# A helical minibinder against a bacterial DUF4406 protein

The site on this bacterial DUF4406 domain-containing protein poses a problem of mixed chemistry. Its helices display leucine, valine and isoleucine side chains among acidic and basic ones, so a binder has to cover greasy surface without stranding the charges beside it. Nothing here has been made or assayed: every structure and every effect on binding is a prediction.

Target sequence: MLESEVVLKVYIIGPVTGCKDRNLGAFCDAAYRLAEAGYEPVIPHSVVPEDAGWPRALLASVHRMLECDGVAMLPGWEHSQGACVERGVCLDIGLPPIKTVEEWIECSR

Starting binder, 86 residues: SYKEQVKAENKRAMKMIEKIMALAQAAMKKKEETEEEAAEKGLTEEELEERLQPIKRTIRRRMIRKARKELGLPVDDEDAEEEEEQ

A model of the two together, with the target as the first chain:
């Protein structure tokens, strides 16, 4: 029986504002690990315009996150108000499923 | 301070997000009612999740559509399809 192969998009949330280089290294490392596990990673740096202004940047992030199939939390998310908002939306709605990066990798096995 | 500026801006963004969530209020209420009915009927977690999935997709689609409108992006007719499921 033929089954459709769908690569799940996983949006990565975590601290950006106030971090050196907008924490790009941590996001890219998590993205690489998720890609190795067979997911299509999405980071806010590639999809949220820097010139959007802060309230609209968070709205744009929530929008792109909601279009993904899953959400992965970086270490340190609990200290980022933006990441906490994004996590709260996932929990309130119940979609997309939200896990740590490690939990996503374990689920891919 | 920079941290205080970020907190103030996040509060404004939360209000915008809450407005978007309010437009999905009927579907969120239906989600809560379905969870309560499942508890009363003793449904398994798997049975509950099957019933919740279309409701969760409705909430997600309505929020996406409204977010796109607020951001000035194109919108789809997917909300009309999900409204038919009500």
């Amino acid at each position: 029986m033929l089954e459709s192969e769908v690569v799940l998009k996983v949006y990565i949330i975590g601290p950006v504002t106030g971090c050196k280089d907008r924490n790009l290294g941590a996001f890219c490392d998590a993205a690489y690990r998720l890609a190795e596990a067979g997911y299509e990673p999405v980071i806010p740096h590639s999809v949220v315009p820097e010139d959007a202004g802060w309230p609209r940047a968070l709205l744009a992030s929530v929008h792109r996150m909601l279009e993904c199939d899953g959400v992965a939390m970086l270490p340190g998310w609990e200290h980022s108000q933006g990441a906490c908002v994004e996590r709260g939306v996932c929990l309130d709605i119940g979609l997309p499923p939200i896990k740590t990066v490690e939990e996503w990798i374990e689920c891919s096995r | 301070s920079y941290k205080e500026q970020v907190k103030a801006e996040n509060k404004r963004a939360m209000k915008m997000i809450e407005k978007i969530m309010a437009l999905a209020q009927a579907a969120m209420k239906k989600k809560e009612e379905t969870e309560e009915e499942a508890a009363e009927k003793g449904l398994t977690e798997e049975e509950l999740e099957e019933r919740l999935q279309p409701i969760k997709r409705t909430i997600r689609r309505r929020m996406i559509r409204k977010a796109r409108k607020e951001l000035g992006l194109p919108v789809d007719d997917e909300d009309a399809e999900e409204e038919e499921e009500q």

The starting design presents two helices. Helix 1 runs from the target's Trp54 to its Asp92, while helix 2 covers the target's Leu59, His63, Leu66 and Ile93. All edits are to the binder, and each round is compared with the current lead, initially the starting design.

## Near the target's Asp92 and Leu95

Round 1 makes p.Met21Lys in helix 1, and predicted binding is essentially unchanged. The methionine rests against the target's Asp92, whereas the lysine finds no lasting partner despite its complementary charge. That methionine contact appears dispensable, and the starting design remains the current lead.

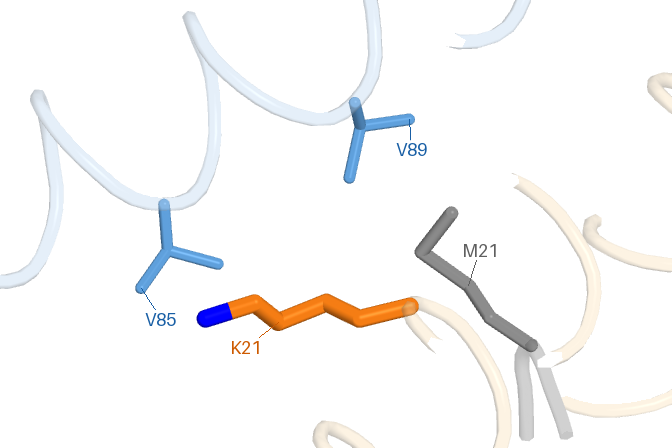
The site of p.Met21Lys near target Val85 and Val89, with the old binder laid onto the new pose and, as in all close-ups, the old side chain gray, the new one orange and target residues blue. Only one of the repeated predictions is pictured each time, with dashes for its possible hydrogen bonds; only those that persist from model to model count as bonds in the text.

In round 2, p.Ile59Lys in helix 2 is expected to give a much weaker binder. The isoleucine lies against the target's Ile93, and with lysine the model cannot place the binder reliably. A charged side chain is probably a poor cover for this hydrocarbon surface. The edit is dropped.

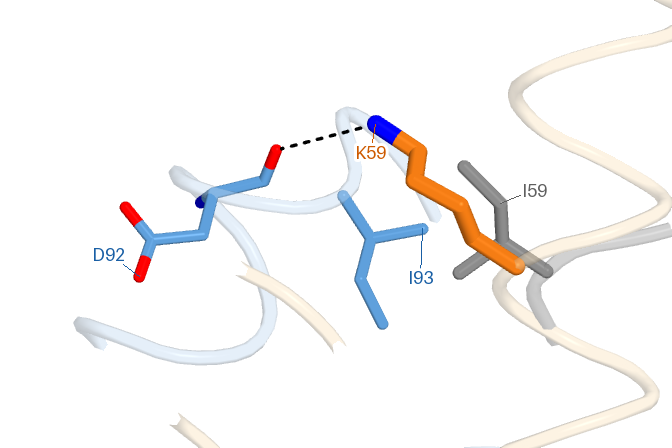
Binder p.Ile59Lys beside target Asp92 and Ile93.

Round 3 brings p.Gln53Asn, also in helix 2, and the design ranks higher. Glutamine only grazes the target's Leu95, and the shorter asparagine has no stable contact. Meanwhile helix 1 shifts: binder Asn10, Ala13 and Met14 gain target Pro55, Arg56 and Trp54, respectively, while Glu9, Ala13 and Met14 lose target Trp54, Leu58 and Val85. The local contacts do not explain the gain. This becomes the current lead.

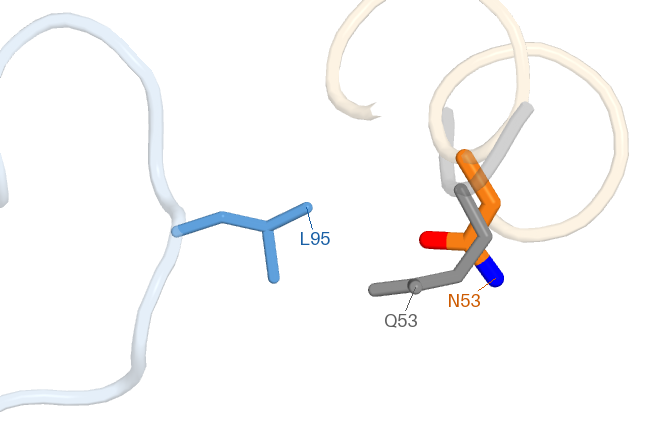
Binder p.Gln53Asn near target Leu95.

## Across the central helices

With p.Ala24Met/p.Ala67Glu, round 4 is predicted to bind far more weakly. In the current lead, Ala24 of helix 1 meets target Asp92, and Ala67 of helix 2 meets target Leu59 and His63. The variant has no dependable docking. Either larger side chain could crowd the interface, and neither is kept.

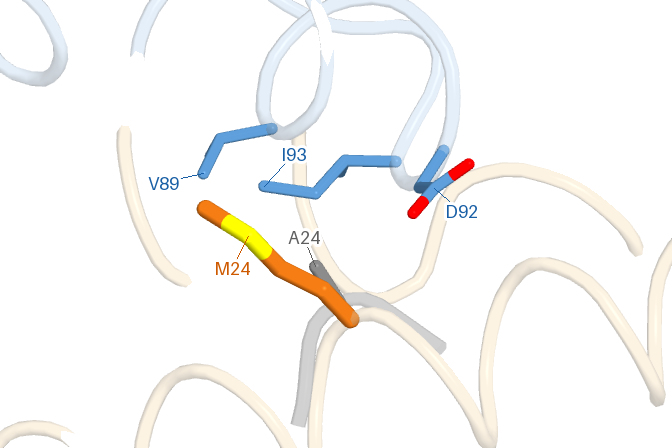
Binder p.Ala24Met by target Val89, Asp92 and Ile93, with the variant laid onto the earlier pose.

Round 5, p.Leu71Val/p.Leu73Ile, ranks much lower. Binder Leu71, at the end of helix 2, spans target Arg56, Leu59, Ala60 and His63, while Leu73 in the following loop just brushes His63. No reliable complex emerges after the swap. Valine may be too short for that broad patch, although the loop edit could contribute. Both are discarded.

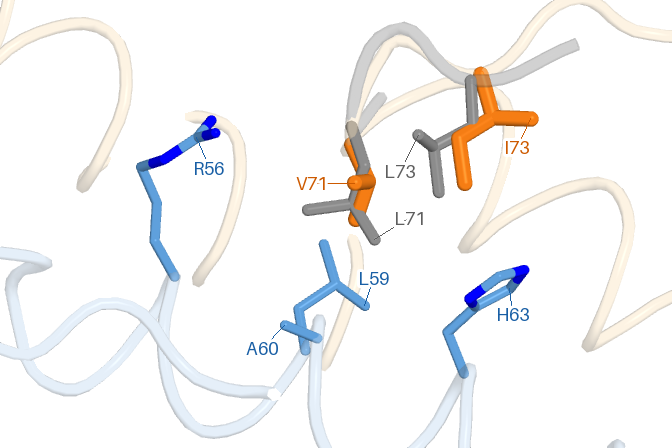
Binder p.Leu71Val/p.Leu73Ile with target Arg56, Leu59, Ala60 and His63.

For p.Ile64Arg in round 6, predicted binding is far weaker. This helix 2 isoleucine covers target Leu66 and Glu67. Arginine could in principle pair with the glutamate, but the model finds no convincing arrangement, suggesting that nonpolar cover of Leu66 matters more. Ile64 stays.

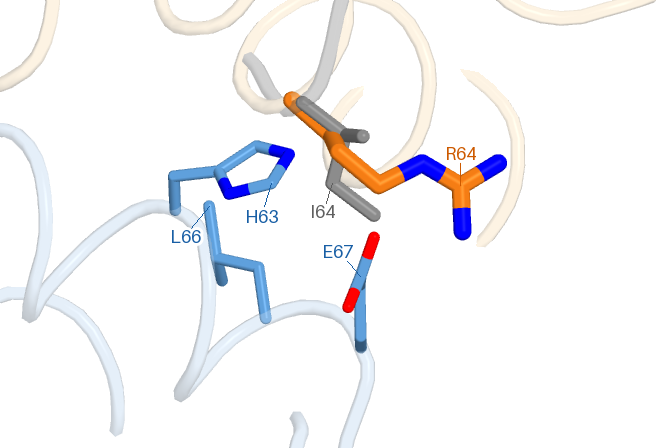
Binder p.Ile64Arg facing target His63, Leu66 and Glu67.

## Helix 1 and the target's Pro55 to Val89 surface

Round 7 combines p.Glu18Lys/p.Met21Ile in helix 1 and is expected to be a much stronger binder. Position 18 has no consistent target contact before or after. Position 21, which by now sits against target Val85, keeps that contact as isoleucine. Farther along, binder Lys31 newly touches target Ile93 and hydrogen-bonds to the backbone of Asp92 and Ile93. The stiffer isoleucine or the reversed charge may help seat the helix, but their effects cannot be separated. Both enter the current lead.

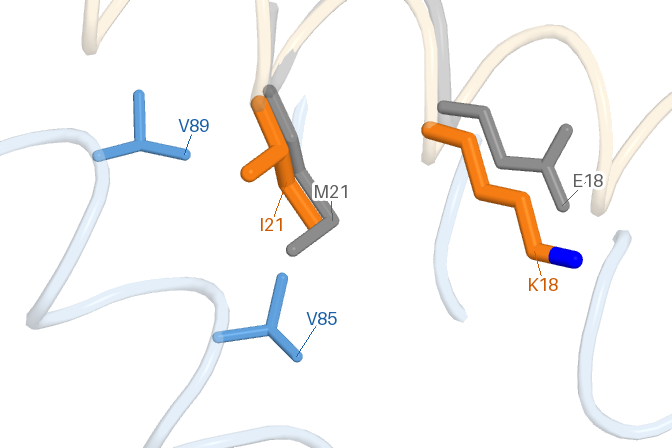
Binder p.Glu18Lys/p.Met21Ile with target Val85 and Val89.

By the model, p.Ile59Val/p.Leu71Ala in round 8 is far less likely to bind. Both edits shorten helix 2 side chains, one over target Ile93 and the other over the patch from target Arg56 to His63. The binder's placement becomes uncertain, plausibly through lost hydrophobic coverage at either site. The pair is rejected.

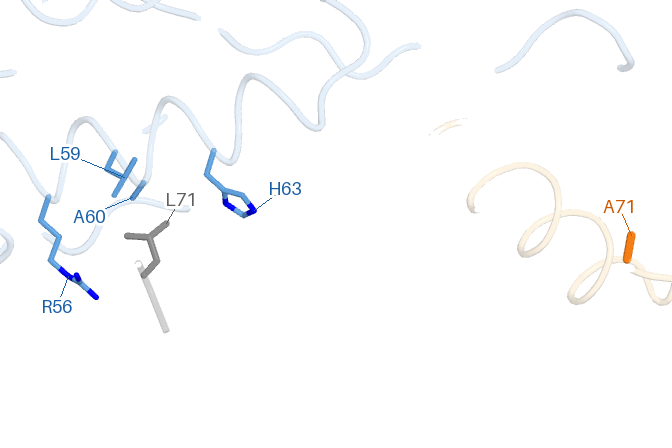
Binder p.Leu71Ala by target Arg56, Leu59, Ala60 and His63, with the variant laid onto the earlier pose.

Round 9 introduces p.Asn10Met, which ranks far lower. Early in helix 1, the asparagine nestles against target Gly53 and Pro55; methionine leaves the model without a credible fit. A compact polar residue may suit this spot near the target's backbone better than a long nonpolar one. Asn10 is retained.

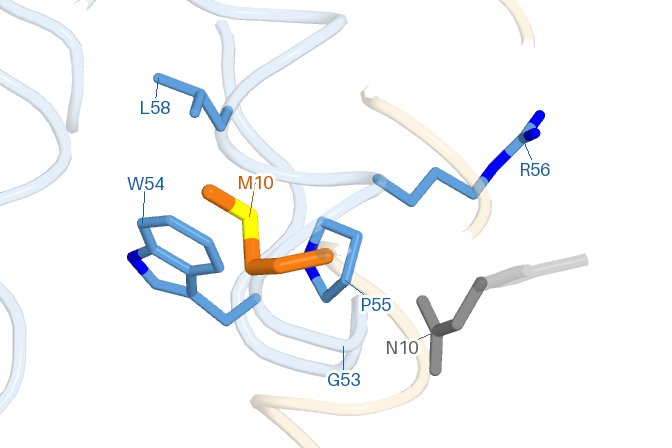
Binder p.Asn10Met near target Gly53, Trp54, Pro55 and Arg56, with the variant laid onto the earlier pose.

Predicted binding for round 10, p.Ala13Val/p.Ile17Val, is much weaker. Binder Val13 keeps alanine's contacts with target Pro55 and Arg56 and adds Leu59, while Val17 holds Leu58 and Leu59 but gives up Pro55. Binder Glu9 gains a salt bridge to target Arg56, yet Met16, Ile20 and Ala24 lose target Leu59, Val62 and Asp92, respectively. Redistributing the bulk seems to unseat helix 1, so neither edit carries forward.

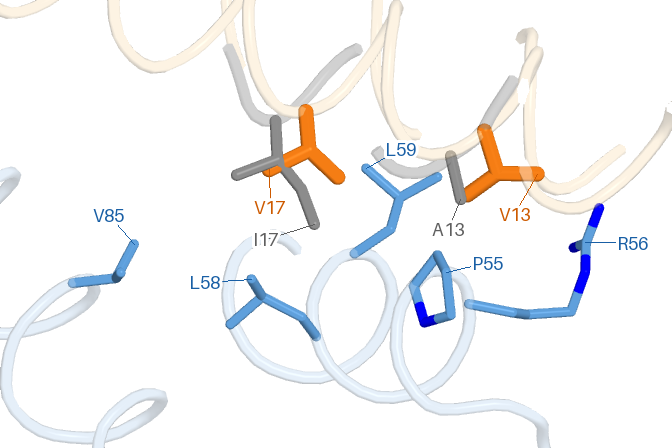
Binder p.Ala13Val/p.Ile17Val against target Pro55, Arg56, Leu58 and Leu59.

In round 11, p.Ile20Val is predicted to bind much more weakly. This helix 1 isoleucine presses against target Val62, whereas valine only skims Val62 and Val89. Binder Lys31 trades its hydrogen bond to the backbone of target Ile93 for one to Leu91, and binder Met63 loses target Val89. Isoleucine's extra carbon apparently fills space that matters to both helices, and it stays.

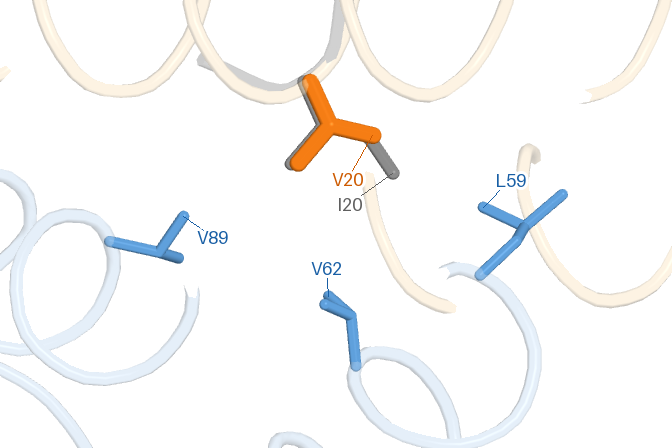
Binder p.Ile20Val among target Leu59, Val62 and Val89.

## The target's Asp92 and Ile93 edge

Round 12 makes p.Met28Lys in helix 1, and predicted binding is stronger. Both side chains lie against target Asp92. Lysine keeps a long aliphatic stem and adds a positive charge, which plausibly suits the acid, although no salt bridge is modelled. The edit joins the current lead.

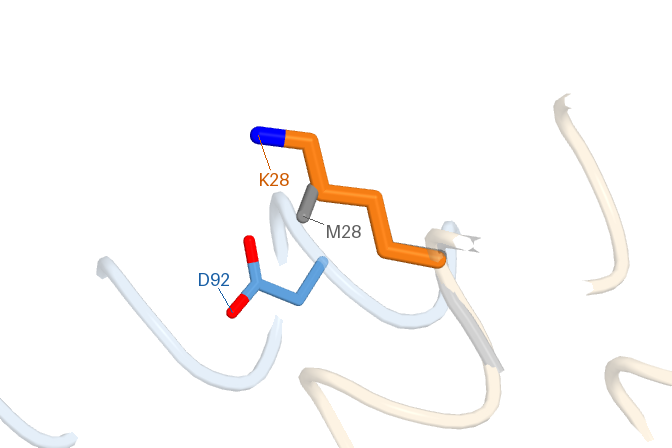
Binder p.Met28Lys beside target Asp92.

With p.Val6Glu/p.Ala27Val in helix 1, round 13 ranks about the same. Position 6 has no steady partner in either form. Val27 makes firm contact with target Ile93, where alanine only approaches Asp92 and Ile93, but binder Ile20 loses target Val62. These changes may offset each other, and the current lead stands.

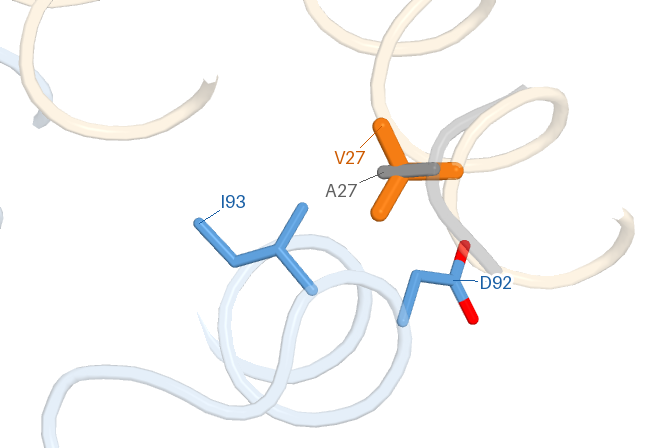
Binder p.Ala27Val next to target Asp92 and Ile93.

The round 14 variant, p.Ala24His, is expected to be a far weaker binder. Alanine fits against target Val89 and Asp92, and with histidine no trustworthy pose remains. The ring probably needs more room than exists here, which is also consistent with round 4. Ala24 is kept.

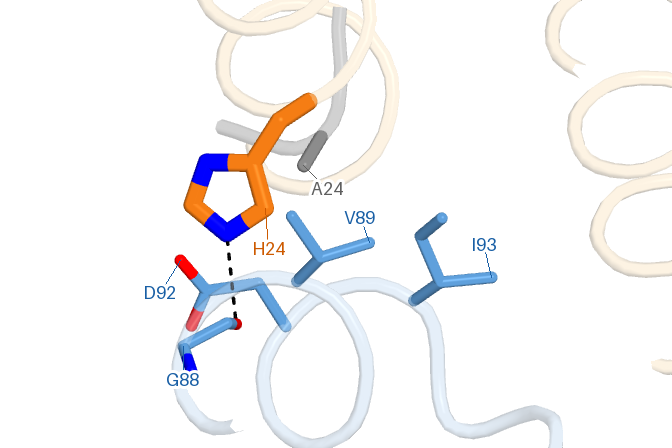
Binder p.Ala24His facing target Gly88, Val89, Asp92 and Ile93.

Round 15 pairs p.Lys31Phe/p.Ile59Asp and is much less likely to bind, by the model. Phenylalanine cannot supply Lys31's side-chain hydrogen bonds to the backbone of target Asp92 and Ile93, and aspartate puts a charge where Ile59 covers target Ile93. Either could account for the unresolved docking, and both are dropped.

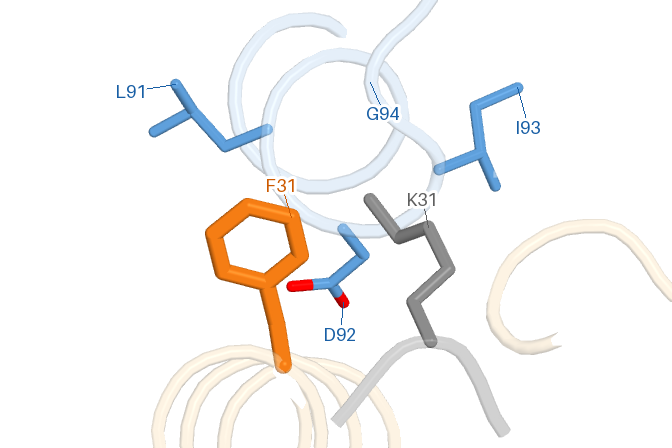
Binder p.Lys31Phe by target Leu91, Asp92, Ile93 and Gly94, with the variant laid onto the earlier pose.

## The target's His63 face and the start of helix 1

In round 16, p.Arg60Ala/p.Leu71Pro in helix 2 ranks much lower. Binder Arg60 hydrogen-bonds to the backbone of target Leu66 and leans on Leu95; alanine merely grazes Leu66. Pro71 preserves the backbone hydrogen bond with target Arg56 but loses leucine's packing against Arg56, Leu59, Ala60 and His63. Binder Lys56 gains target Ile93, while Lys31 loses its hydrogen bond there. Both edits remove contacts, so either may be responsible, and neither is adopted.

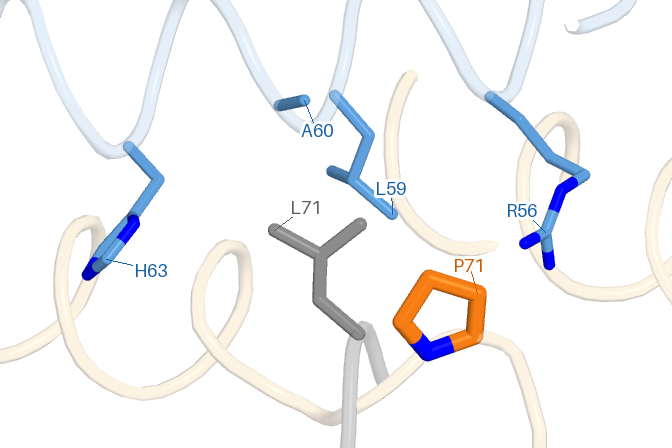
Binder p.Leu71Pro with target Arg56, Leu59, Ala60 and His63.

Round 17 takes p.Val6Glu alone, with no appreciable change in predicted binding. Valine has no stable target contact, and glutamate only just reaches target Asp51. The position appears peripheral, and the current lead keeps valine.

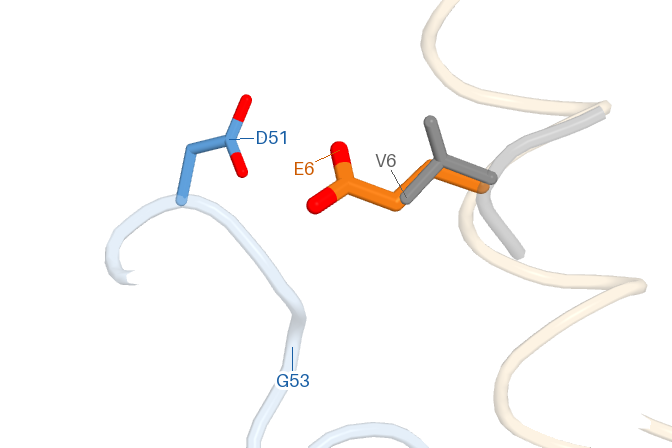
Binder p.Val6Glu near target Asp51 and Gly53.

Round 18, p.Ala67Lys, is predicted to bind far more weakly. The helix 2 alanine tucks against target Leu59 and His63, and lysine leaves the binder without a well-defined placement. Since the variant carrying glutamate here also ranks far lower, bulk or buried charge of either sign is a likely cause. The edit is discarded.

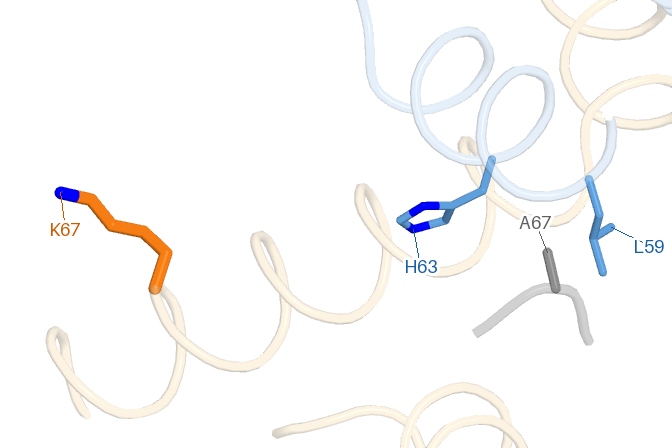
Binder p.Ala67Lys by target Leu59 and His63, with the variant laid onto the earlier pose.

## What this target wants

The best design overall is the lead from round 12, carrying p.Glu18Lys/p.Met21Ile/p.Met28Lys/p.Gln53Asn. It ranks far higher than the start, and its interface is predicted with confidence.

Final binder: SYKEQVKAENKRAMKMIKKIIALAQAAKKKKEETEEEAAEKGLTEEELEERLNPIKRTIRRRMIRKARKELGLPVDDEDAEEEEEQ

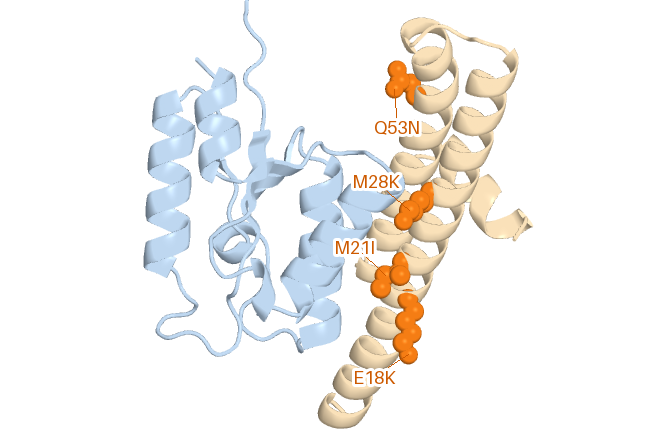
The whole final complex, with the target pale blue, the binder pale orange and side chains that differ from the start as orange spheres.

The predictions favor full-sized aliphatic side chains over the target's hydrophobic surface: binder Ile20 on target Val62, Ile59 on Ile93, and Ile64 on Leu66. Binder Ile17 on target Pro55, Leu58 and Leu59, Ile21 on Val85, and Leu71 across Arg56 to His63 fit this pattern, though those residues are varied only alongside other edits. Where the helices approach closely, the predictions favor alanine at binder positions 24 and 67, and possibly 13.

Around the rim they favor polar residues: binder Asn10 by target Pro55 and Arg56, Lys28 beside Asp92, and Lys31 reaching the backbone of Asp92 and Ile93. The modelled interface also has binder Arg60 bonding to target Leu66's backbone and Arg68, never varied, pairing with target Glu67. What the predictions disfavor is shortening the core side chains, enlarging the close-fitting alanines, and putting charge at binder positions 59, 64 or 67, even where an opposite charge lies nearby.